Mutating a nanobody against a Pseudoalteromonas DUF3135 protein

The target was a DUF3135 domain-containing protein from Pseudoalteromonas.

Target sequence: MLVADYIETALNVAKKFELLRNPLLQELYLRRTHHEIMNKMCDPLIHNAIRKQCLEQLYKPLLALKRFYKVHNNTAQFLILEREARILSHEFNPF

Starting nanobody, numbered sequentially along the chain: EVQLVESGGGLVQPGGSLRLSCAASGFTFEDYYMSWVRQAPGKGLEWIGRIYLYGPAKYNPSLESLVTISRDNSKNTLYLQMNSLRAEDTATYYCAREDILDYSSSGLGGLDVWGQGTTVTVSS

A model of the two together, with the target as the first chain:
Amino acid sequence: MLVADYIETALNVAKKFELLRNPLLQELYLRRTHHEIMNKMCDPLIHNAIRKQCLEQLYKPLLALKRFYKVHNNTAQFLILEREARILSHEFNPF
Amino acid sequence: EVQLVESGGGLVQPGGSLRLSCAASGFTFEDYYMSWVRQAPGKGLEWIGRIYLYGPAKYNPSLESLVTISRDNSKNTLYLQMNSLRAEDTATYYCAREDILDYSSSGLGGLDVWGQGTTVTVSS
Repeated sequence: MLVADYIETALNVAKKFELLRNPLLQELYLRRTHHEIMNKMCDPLIHNAIRKQCLEQLYKPLLALKRFYKVHNNTAQFLILEREARILSHEFNPF
Repeated sequence: EVQLVESGGGLVQPGGSLRLSCAASGFTFEDYYMSWVRQAPGKGLEWIGRIYLYGPAKYNPSLESLVTISRDNSKNTLYLQMNSLRAEDTATYYCAREDILDYSSSGLGGLDVWGQGTTVTVSS
């Protein structure tokens, strides 16, 4: 399965919680998707091709989280996630 | 008040294992990177490793096979698991906090709050 397909499926689940007006579950699924991608990118036991796909696709859950935190007036939490993603992309770069 | 308190040090035989804990208080623990640093008697500071917010860790390459850093954000606690201990692992072990906004790849450069340390002695 391509990483992009996993992300699309996971973000569609988060979208369903948005439509149901359940921001706690929406945030949970958005953050879970982001952290799974980051953990796979950082894991040396994962095949390098998968780690590269994670790095290339991590912007997708980040943009969804940016929108979520802007709507819910918590931009500070997004800035922490964005900073960490930049640091880990550099420190654990699979390329 | 920001505090870090290490525990779990003591005397251990060569080849033994030990888990150190670091209890954090006075700040939002889950928002900070955390490091372990040690200082052997008569020696300088040696960075052991850093744990990022949610699980990834980076280690001093010379120690990577001997140590594992973990954190439990629900308990505000940082851990250092040490295995196959040797006499040269005798040291005072410190936990330290790193502000993600002042992040330094050098390991020691961004550590702003330190515990008082816990002493590990590896001796037969």

Every structure and binding outcome here was predicted by computation, not measured.

With L53E and P56A applied to CDR2, predicted binding fell far below that of the starting design. Binder Leu53 had rested against target Glu84 and made a backbone hydrogen bond to it, while binder Pro56 had covered target Cys42 and Phe92. The variant could not be placed reliably on the target. A new carboxylate beside Glu84 may have been repelled, though losing the rigid proline ring could also have mattered.

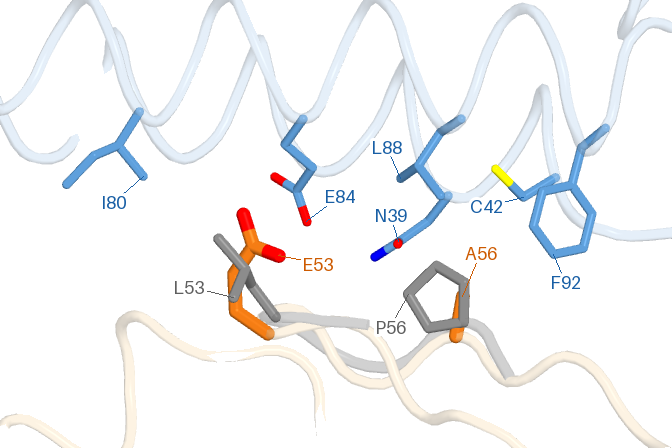
L53E and P56A overlaid on the earlier pose, with old side chains gray, new ones orange, and target residues including Cys42, Glu84 and Phe92 blue. Dashes in these pictures mark polar contacts in a single prediction; the text follows the consensus of the predictions, so the two can differ.

When Y54K was engineered into the starting design, the model made it a much looser partner. Binder Tyr54 had lain against target His35, and with lysine no dependable binding arrangement emerged. A flexible, charged chain was probably a poor substitute for a flat aromatic ring.

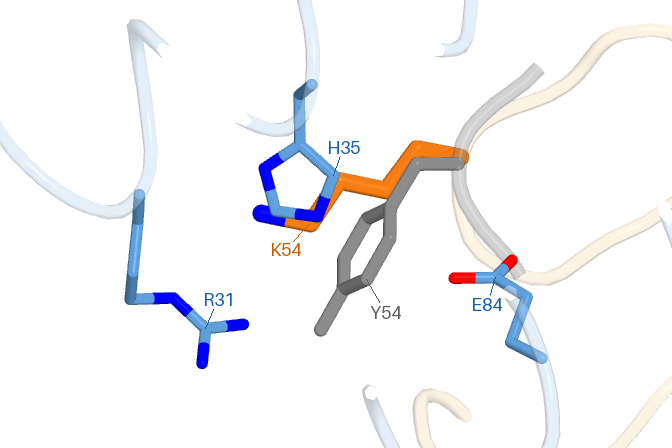
Y54K overlaid on the earlier pose, near target Arg31, His35 and Glu84.

Introducing Y52R and A57I gave far looser predicted binding. Binder Tyr52 had sat on the hydrophobic target pair Leu88 and Phe92, while binder Ala57 had only grazed Phe92. The variant's position was uncertain. Arginine's charge plausibly suited this nonpolar patch badly, but the bulkier isoleucine could not be excluded as a cause.

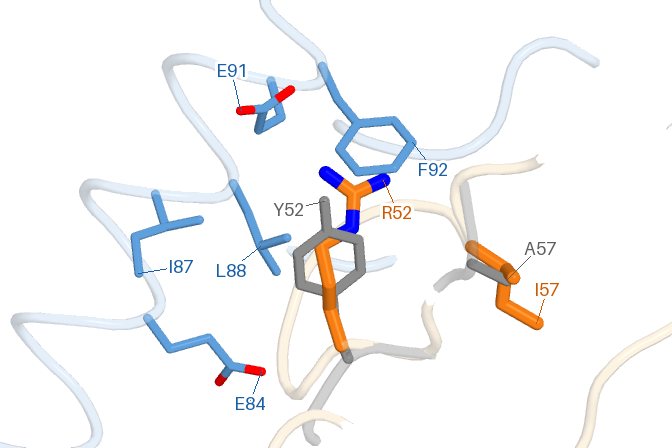
Y52R and A57I overlaid on the earlier pose, near target Leu88, Glu91 and Phe92.

In the model, L53E with S105D appeared to leave the nanobody much worse at binding, and no convincing complex formed. Binder Leu53 had contacted target Glu84, and Ser105 in CDR3 had brushed target Glu91, so each mutation put an acid near an acid. Repulsion would fit both variants containing L53E, although neither tested it alone.

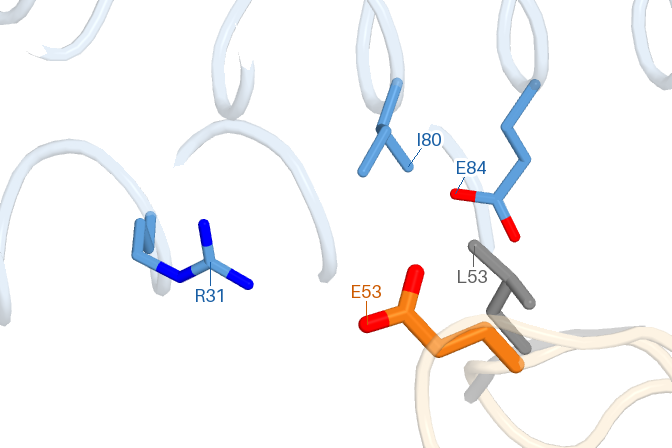
L53E overlaid on the earlier pose, near target Arg31, Ile80 and Glu84.

Next came L53V, which raised predicted affinity relative to the starting design. The shorter valine gave up the backbone hydrogen bond to target Glu84 and hardly reached that residue. Its neighbors adjusted: binder Tyr52 gained contact with target Glu91, binder Tyr54 reached target Cys42, and binder Pro56 moved from Cys42 to target Pro44. The benefit may therefore have come from how the whole loop settled. This variant became the working design.

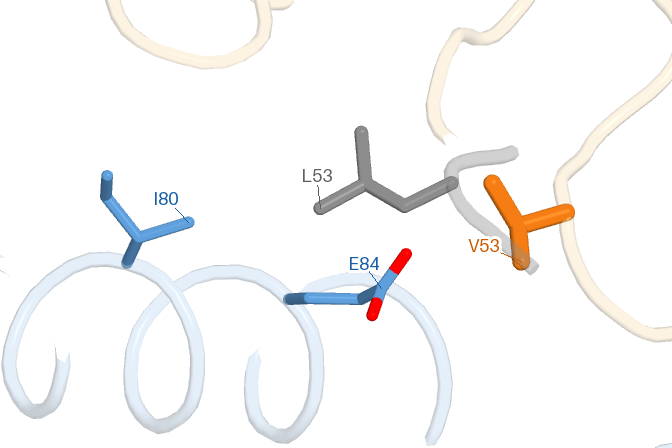
L53V beside target Ile80 and Glu84.

In the variant carrying Y52H and I100W, predicted recognition of the target was far poorer, with no reliable placement. Binder Tyr52 had covered target Leu88, Glu91 and Phe92. Ile100 in CDR3 had fitted against target Arg83, Glu84 and Ile87, with a backbone hydrogen bond to Arg83. Histidine offered less nonpolar surface and tryptophan may have been too large, so either could have been responsible.

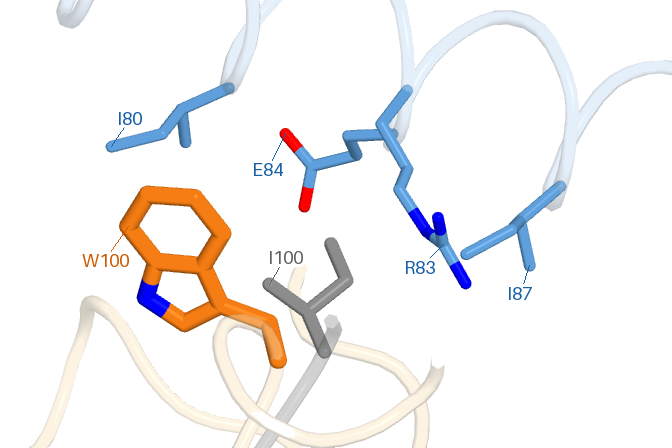
I100W overlaid on the earlier pose, near target Ile80, Arg83, Glu84 and Ile87.

With Y54S applied, modeled binding was greatly reduced. In the working design, binder Tyr54 hydrogen-bonded to target His35 and nestled among His35, Met38, Asn39, Cys42, Glu84 and Leu88. Serine instead made backbone and side-chain hydrogen bonds to Glu84, and binder Tyr52 lost contact with target Glu91. The new polar bonds apparently could not repay the loss of a ring that filled this site.

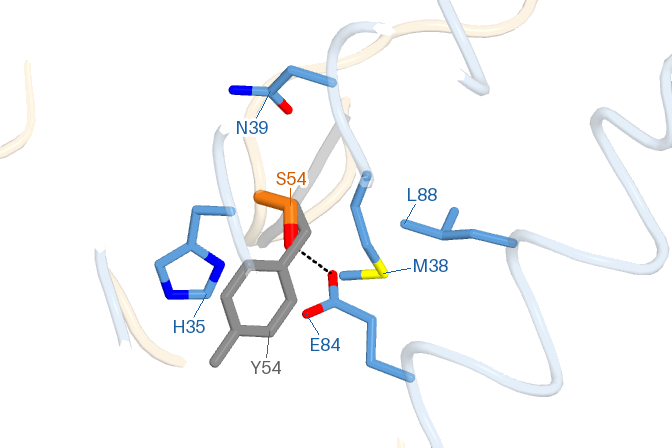
Y54S with the old binder overlaid on the new pose, near target His35, Met38, Glu84 and Leu88.

Engineering Y52L into the working design produced what was predicted to be a much looser partner. The binder's tyrosine had spanned target Leu88, Glu91 and Phe92, whereas the leucine variant found no well-defined position. This single mutation suggested that hydrophobicity alone was insufficient, and that the patch favored tyrosine's shape or reach.

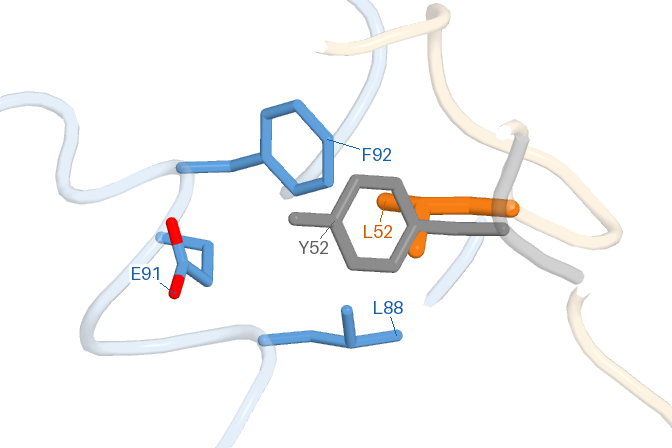
Y52L overlaid on the earlier pose, near target Leu88, Glu91 and Phe92.

When V53L and L101E were introduced, predicted binding held about steady. Binder Leu53 recovered its packing and backbone hydrogen bond with target Glu84. Glu101 in CDR3 made a backbone hydrogen bond to target Arg83, which leucine had only skimmed, but no salt bridge appeared. Binder Tyr54 switched its hydrogen bond from target His35 to Arg31 and traded contact with target Met38 for Leu81. Gains and losses seemed to cancel, and the working design kept Val53 and Leu101.

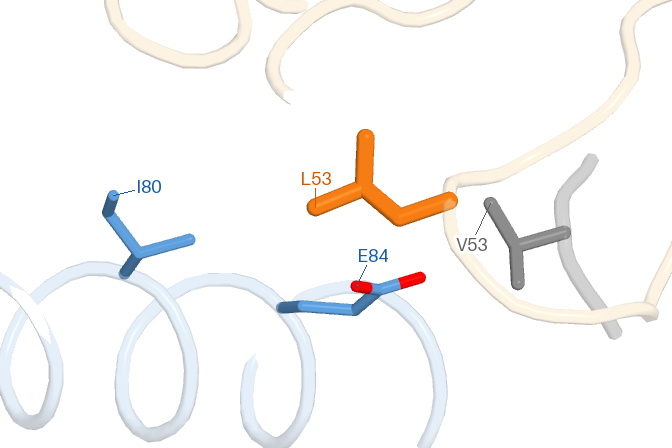
V53L beside target Ile80 and Glu84.

As modeled, Y54T left the nanobody far worse at binding. No trustworthy arrangement replaced the one in which binder Tyr54 had reached target His35, Met38, Leu88 and their neighbors. Like serine, threonine kept a hydroxyl on a much shorter side chain, again pointing to the missing ring as the likely problem.

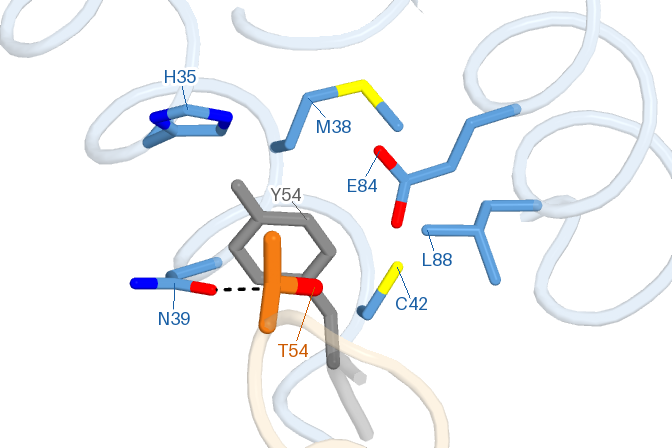
Y54T among target His35, Met38, Asn39, Cys42, Glu84 and Leu88.

The next variant combined Y54L and L101K, and its computed affinity was sharply lowered relative to the working design. Binder Leu54 still touched target His35, Met38, Glu84 and Leu88, but lacked the hydrogen bond to His35 and the contacts with target Asn39 and Cys42. Binder Lys101 only brushed target Arg83, as leucine had. Incomplete filling of the tyrosine site seemed the likelier cause, though a positive charge near Arg83 may have contributed.

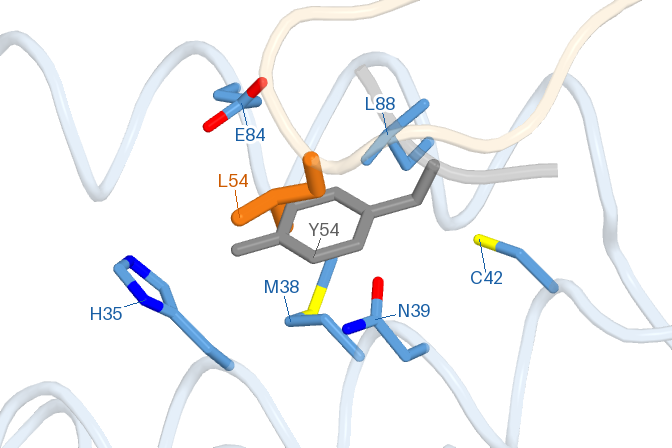
Y54L among target His35, Met38, Asn39, Cys42, Glu84 and Leu88.

In the variant with D31N and S105P, predicted recognition was better. Binder position 31, in CDR1, had no consistent target contact before or after, and Pro105 lost serine's faint touch on target Glu91. The contacts did not explain the gain. Removing a negative charge or stiffening CDR3 might have helped, but neither was isolated. Both mutations joined Val53 in the working design.

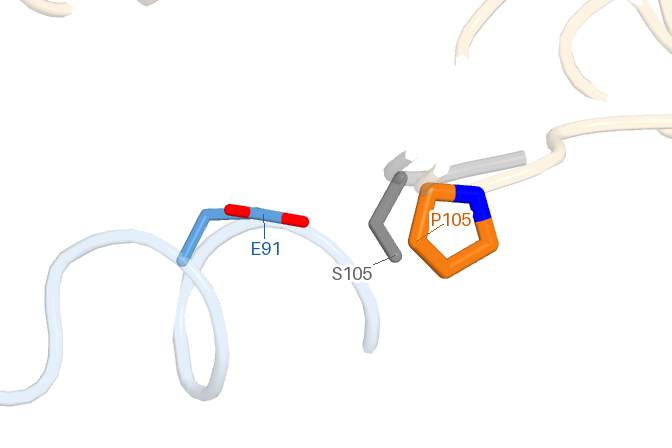
S105P near target Glu91.

With V53L and I100V applied, binding was predicted to be enhanced. Binder Leu53 regained its packing and backbone hydrogen bond with target Glu84. Binder Val100 lay against target Ile80, Arg83 and Glu84, giving up isoleucine's contact with Ile87 and its backbone hydrogen bond to Arg83. Binder Asn31 now hydrogen-bonded to target Gln77 and touched Ile80, while binder Tyr54 bonded to target Arg31 but lost packing against target Met38 and Asn39. The pair may have let CDR1 settle closer to the target. Both were carried forward, with neither earning sole credit.

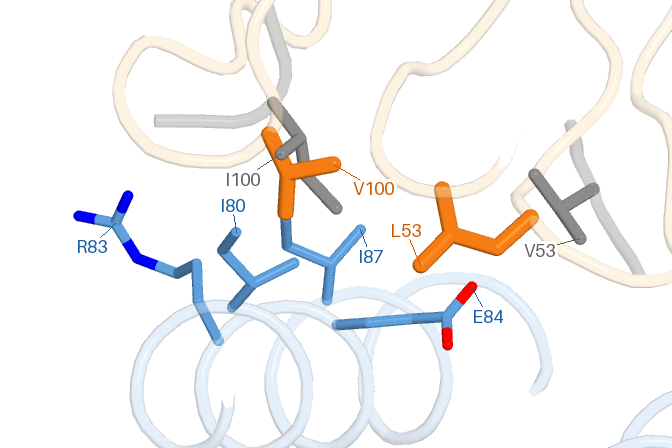
I100V and V53L beside target Ile80, Arg83, Glu84 and Ile87.

When P56R was engineered into this working design, it became a looser partner in the prediction. Binder Arg56 kept proline's contacts with target Cys42 and Phe92, reached target Asp43 and hydrogen-bonded to target Asn39. However, binder Tyr54 lost its backbone hydrogen bond to Asn39, and binder Lys58 exchanged its packing on target Glu91 and its bond to that residue's backbone for a salt bridge. Proline, which was retained, may have held the loop in a shape that served its neighbors.

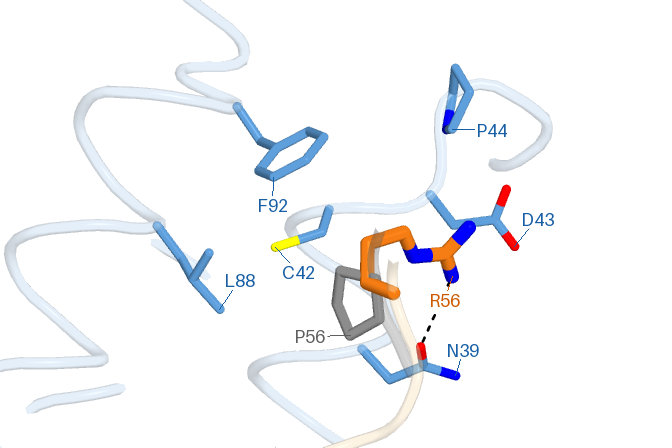
P56R near target Asn39, Cys42, Asp43 and Phe92.

Introducing Y52S and L53I led to much looser predicted binding, without a credible docked arrangement. Serine removed the binder ring that had covered target Leu88 and Phe92, while isoleucine changed the branching of the side chain next to target Glu84. The lost ring was the stronger suspect, given the earlier replacements of Tyr52, but the two effects were not separated.

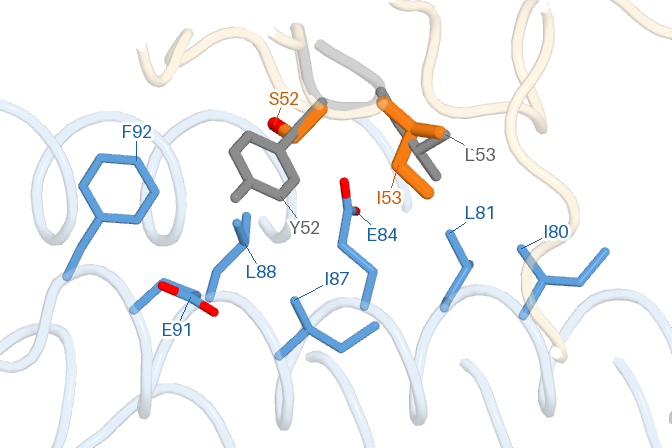
Y52S and L53I overlaid on the earlier pose, near target Glu84, Leu88 and Phe92.

In the model, L101A appeared to leave binding about the same. Binder Leu101 had leaned on target Ile80 and Arg83, with a backbone hydrogen bond to Arg83, which alanine scarcely reached. Binder Val100 also lost contact with target Ile80 and Glu84, while binder Tyr103 gained packing against target Glu91. The leucine's contacts thus seemed dispensable, or were compensated elsewhere. The working design kept Leu101.

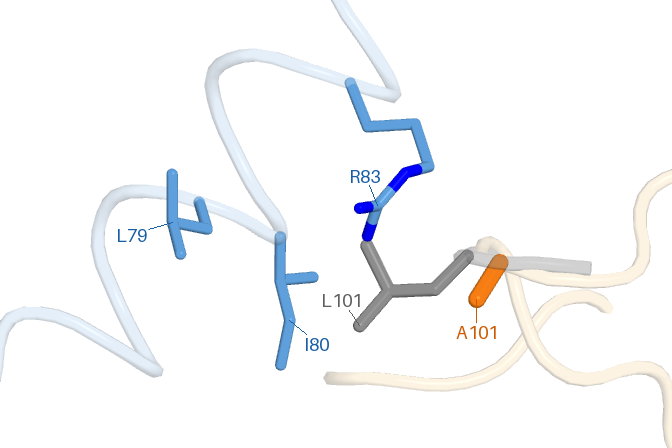
L101A near target Leu79, Ile80 and Arg83.

Y33R and D102E were then tried together, and predicted affinity was lowered relative to the working design. Tyr33 in CDR1 had rested on target Glu84 and Ile87; arginine formed a salt bridge with Glu84 but no longer reached Ile87. Binder Glu102 grazed target Arg83, where aspartate had made no lasting contact. Binder Lys58 gained a salt bridge with target Glu91, yet binder Val100 lost its packing against target Ile80, Arg83 and Glu84. The new charge pairs apparently did not make up for the lost packing, and neither mutation was kept.

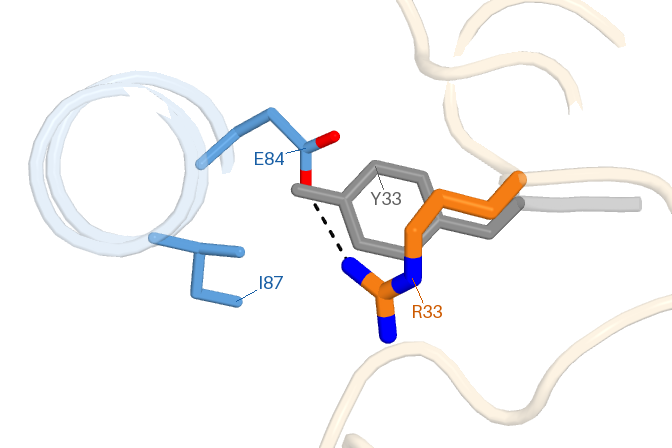
Y33R beside target Glu84 and Ile87.

The best design overall carried D31N, I100V and S105P, with position 53 returned to leucine. It was predicted to bind far better than the starting nanobody, and its interface was modeled with confidence.

Final sequence: EVQLVESGGGLVQPGGSLRLSCAASGFTFENYYMSWVRQAPGKGLEWIGRIYLYGPAKYNPSLESLVTISRDNSKNTLYLQMNSLRAEDTATYYCAREDVLDYSPSGLGGLDVWGQGTTVTVSS

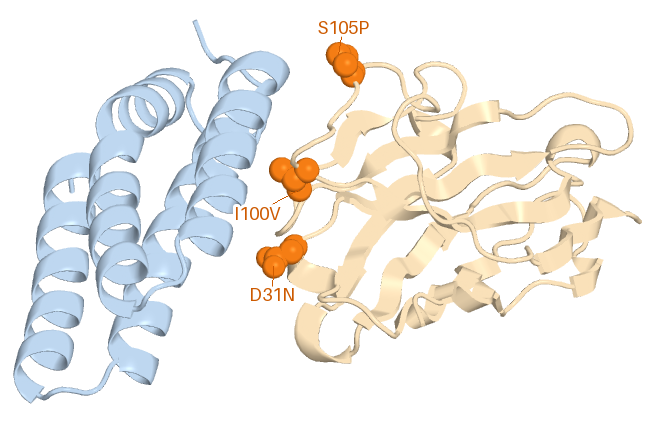
The final complex, with the target pale blue, the binder pale orange, and the side chains that differ from the start as orange spheres.

Taken together, the predictions favored a binder anchored by two CDR2 tyrosines. Tyr52 covered target Leu88 and Phe92, while Tyr54 lay on target His35 and made hydrogen bonds to target Arg31 and Asn39. Every variant replacing either fared far worse, whether the substitute was small, aliphatic or charged. Around them, the models favored leucine or valine at binder position 53, depending on the other mutations, and proline at 56 against target Cys42 and Phe92. Binder Lys58 and Tyr103 hydrogen-bonded to target Glu91, but were never varied.

Along the target helix from Gln77 to Ile87, the favored combination offered binder Asn31 as a neutral hydrogen-bonding partner, Tyr33 as a packing surface and Val100 as a compact hydrophobic side chain. Pro105 accompanied them without steady contact, and position 101 was comparatively tolerant. The predictions argued against losing either CDR2 ring or trading Pro56 for arginine. Less firmly, since these mutations came in pairs, they also argued against acids near target Glu84 and Glu91, a very bulky residue at binder position 100, and salt bridges gained at the expense of close packing.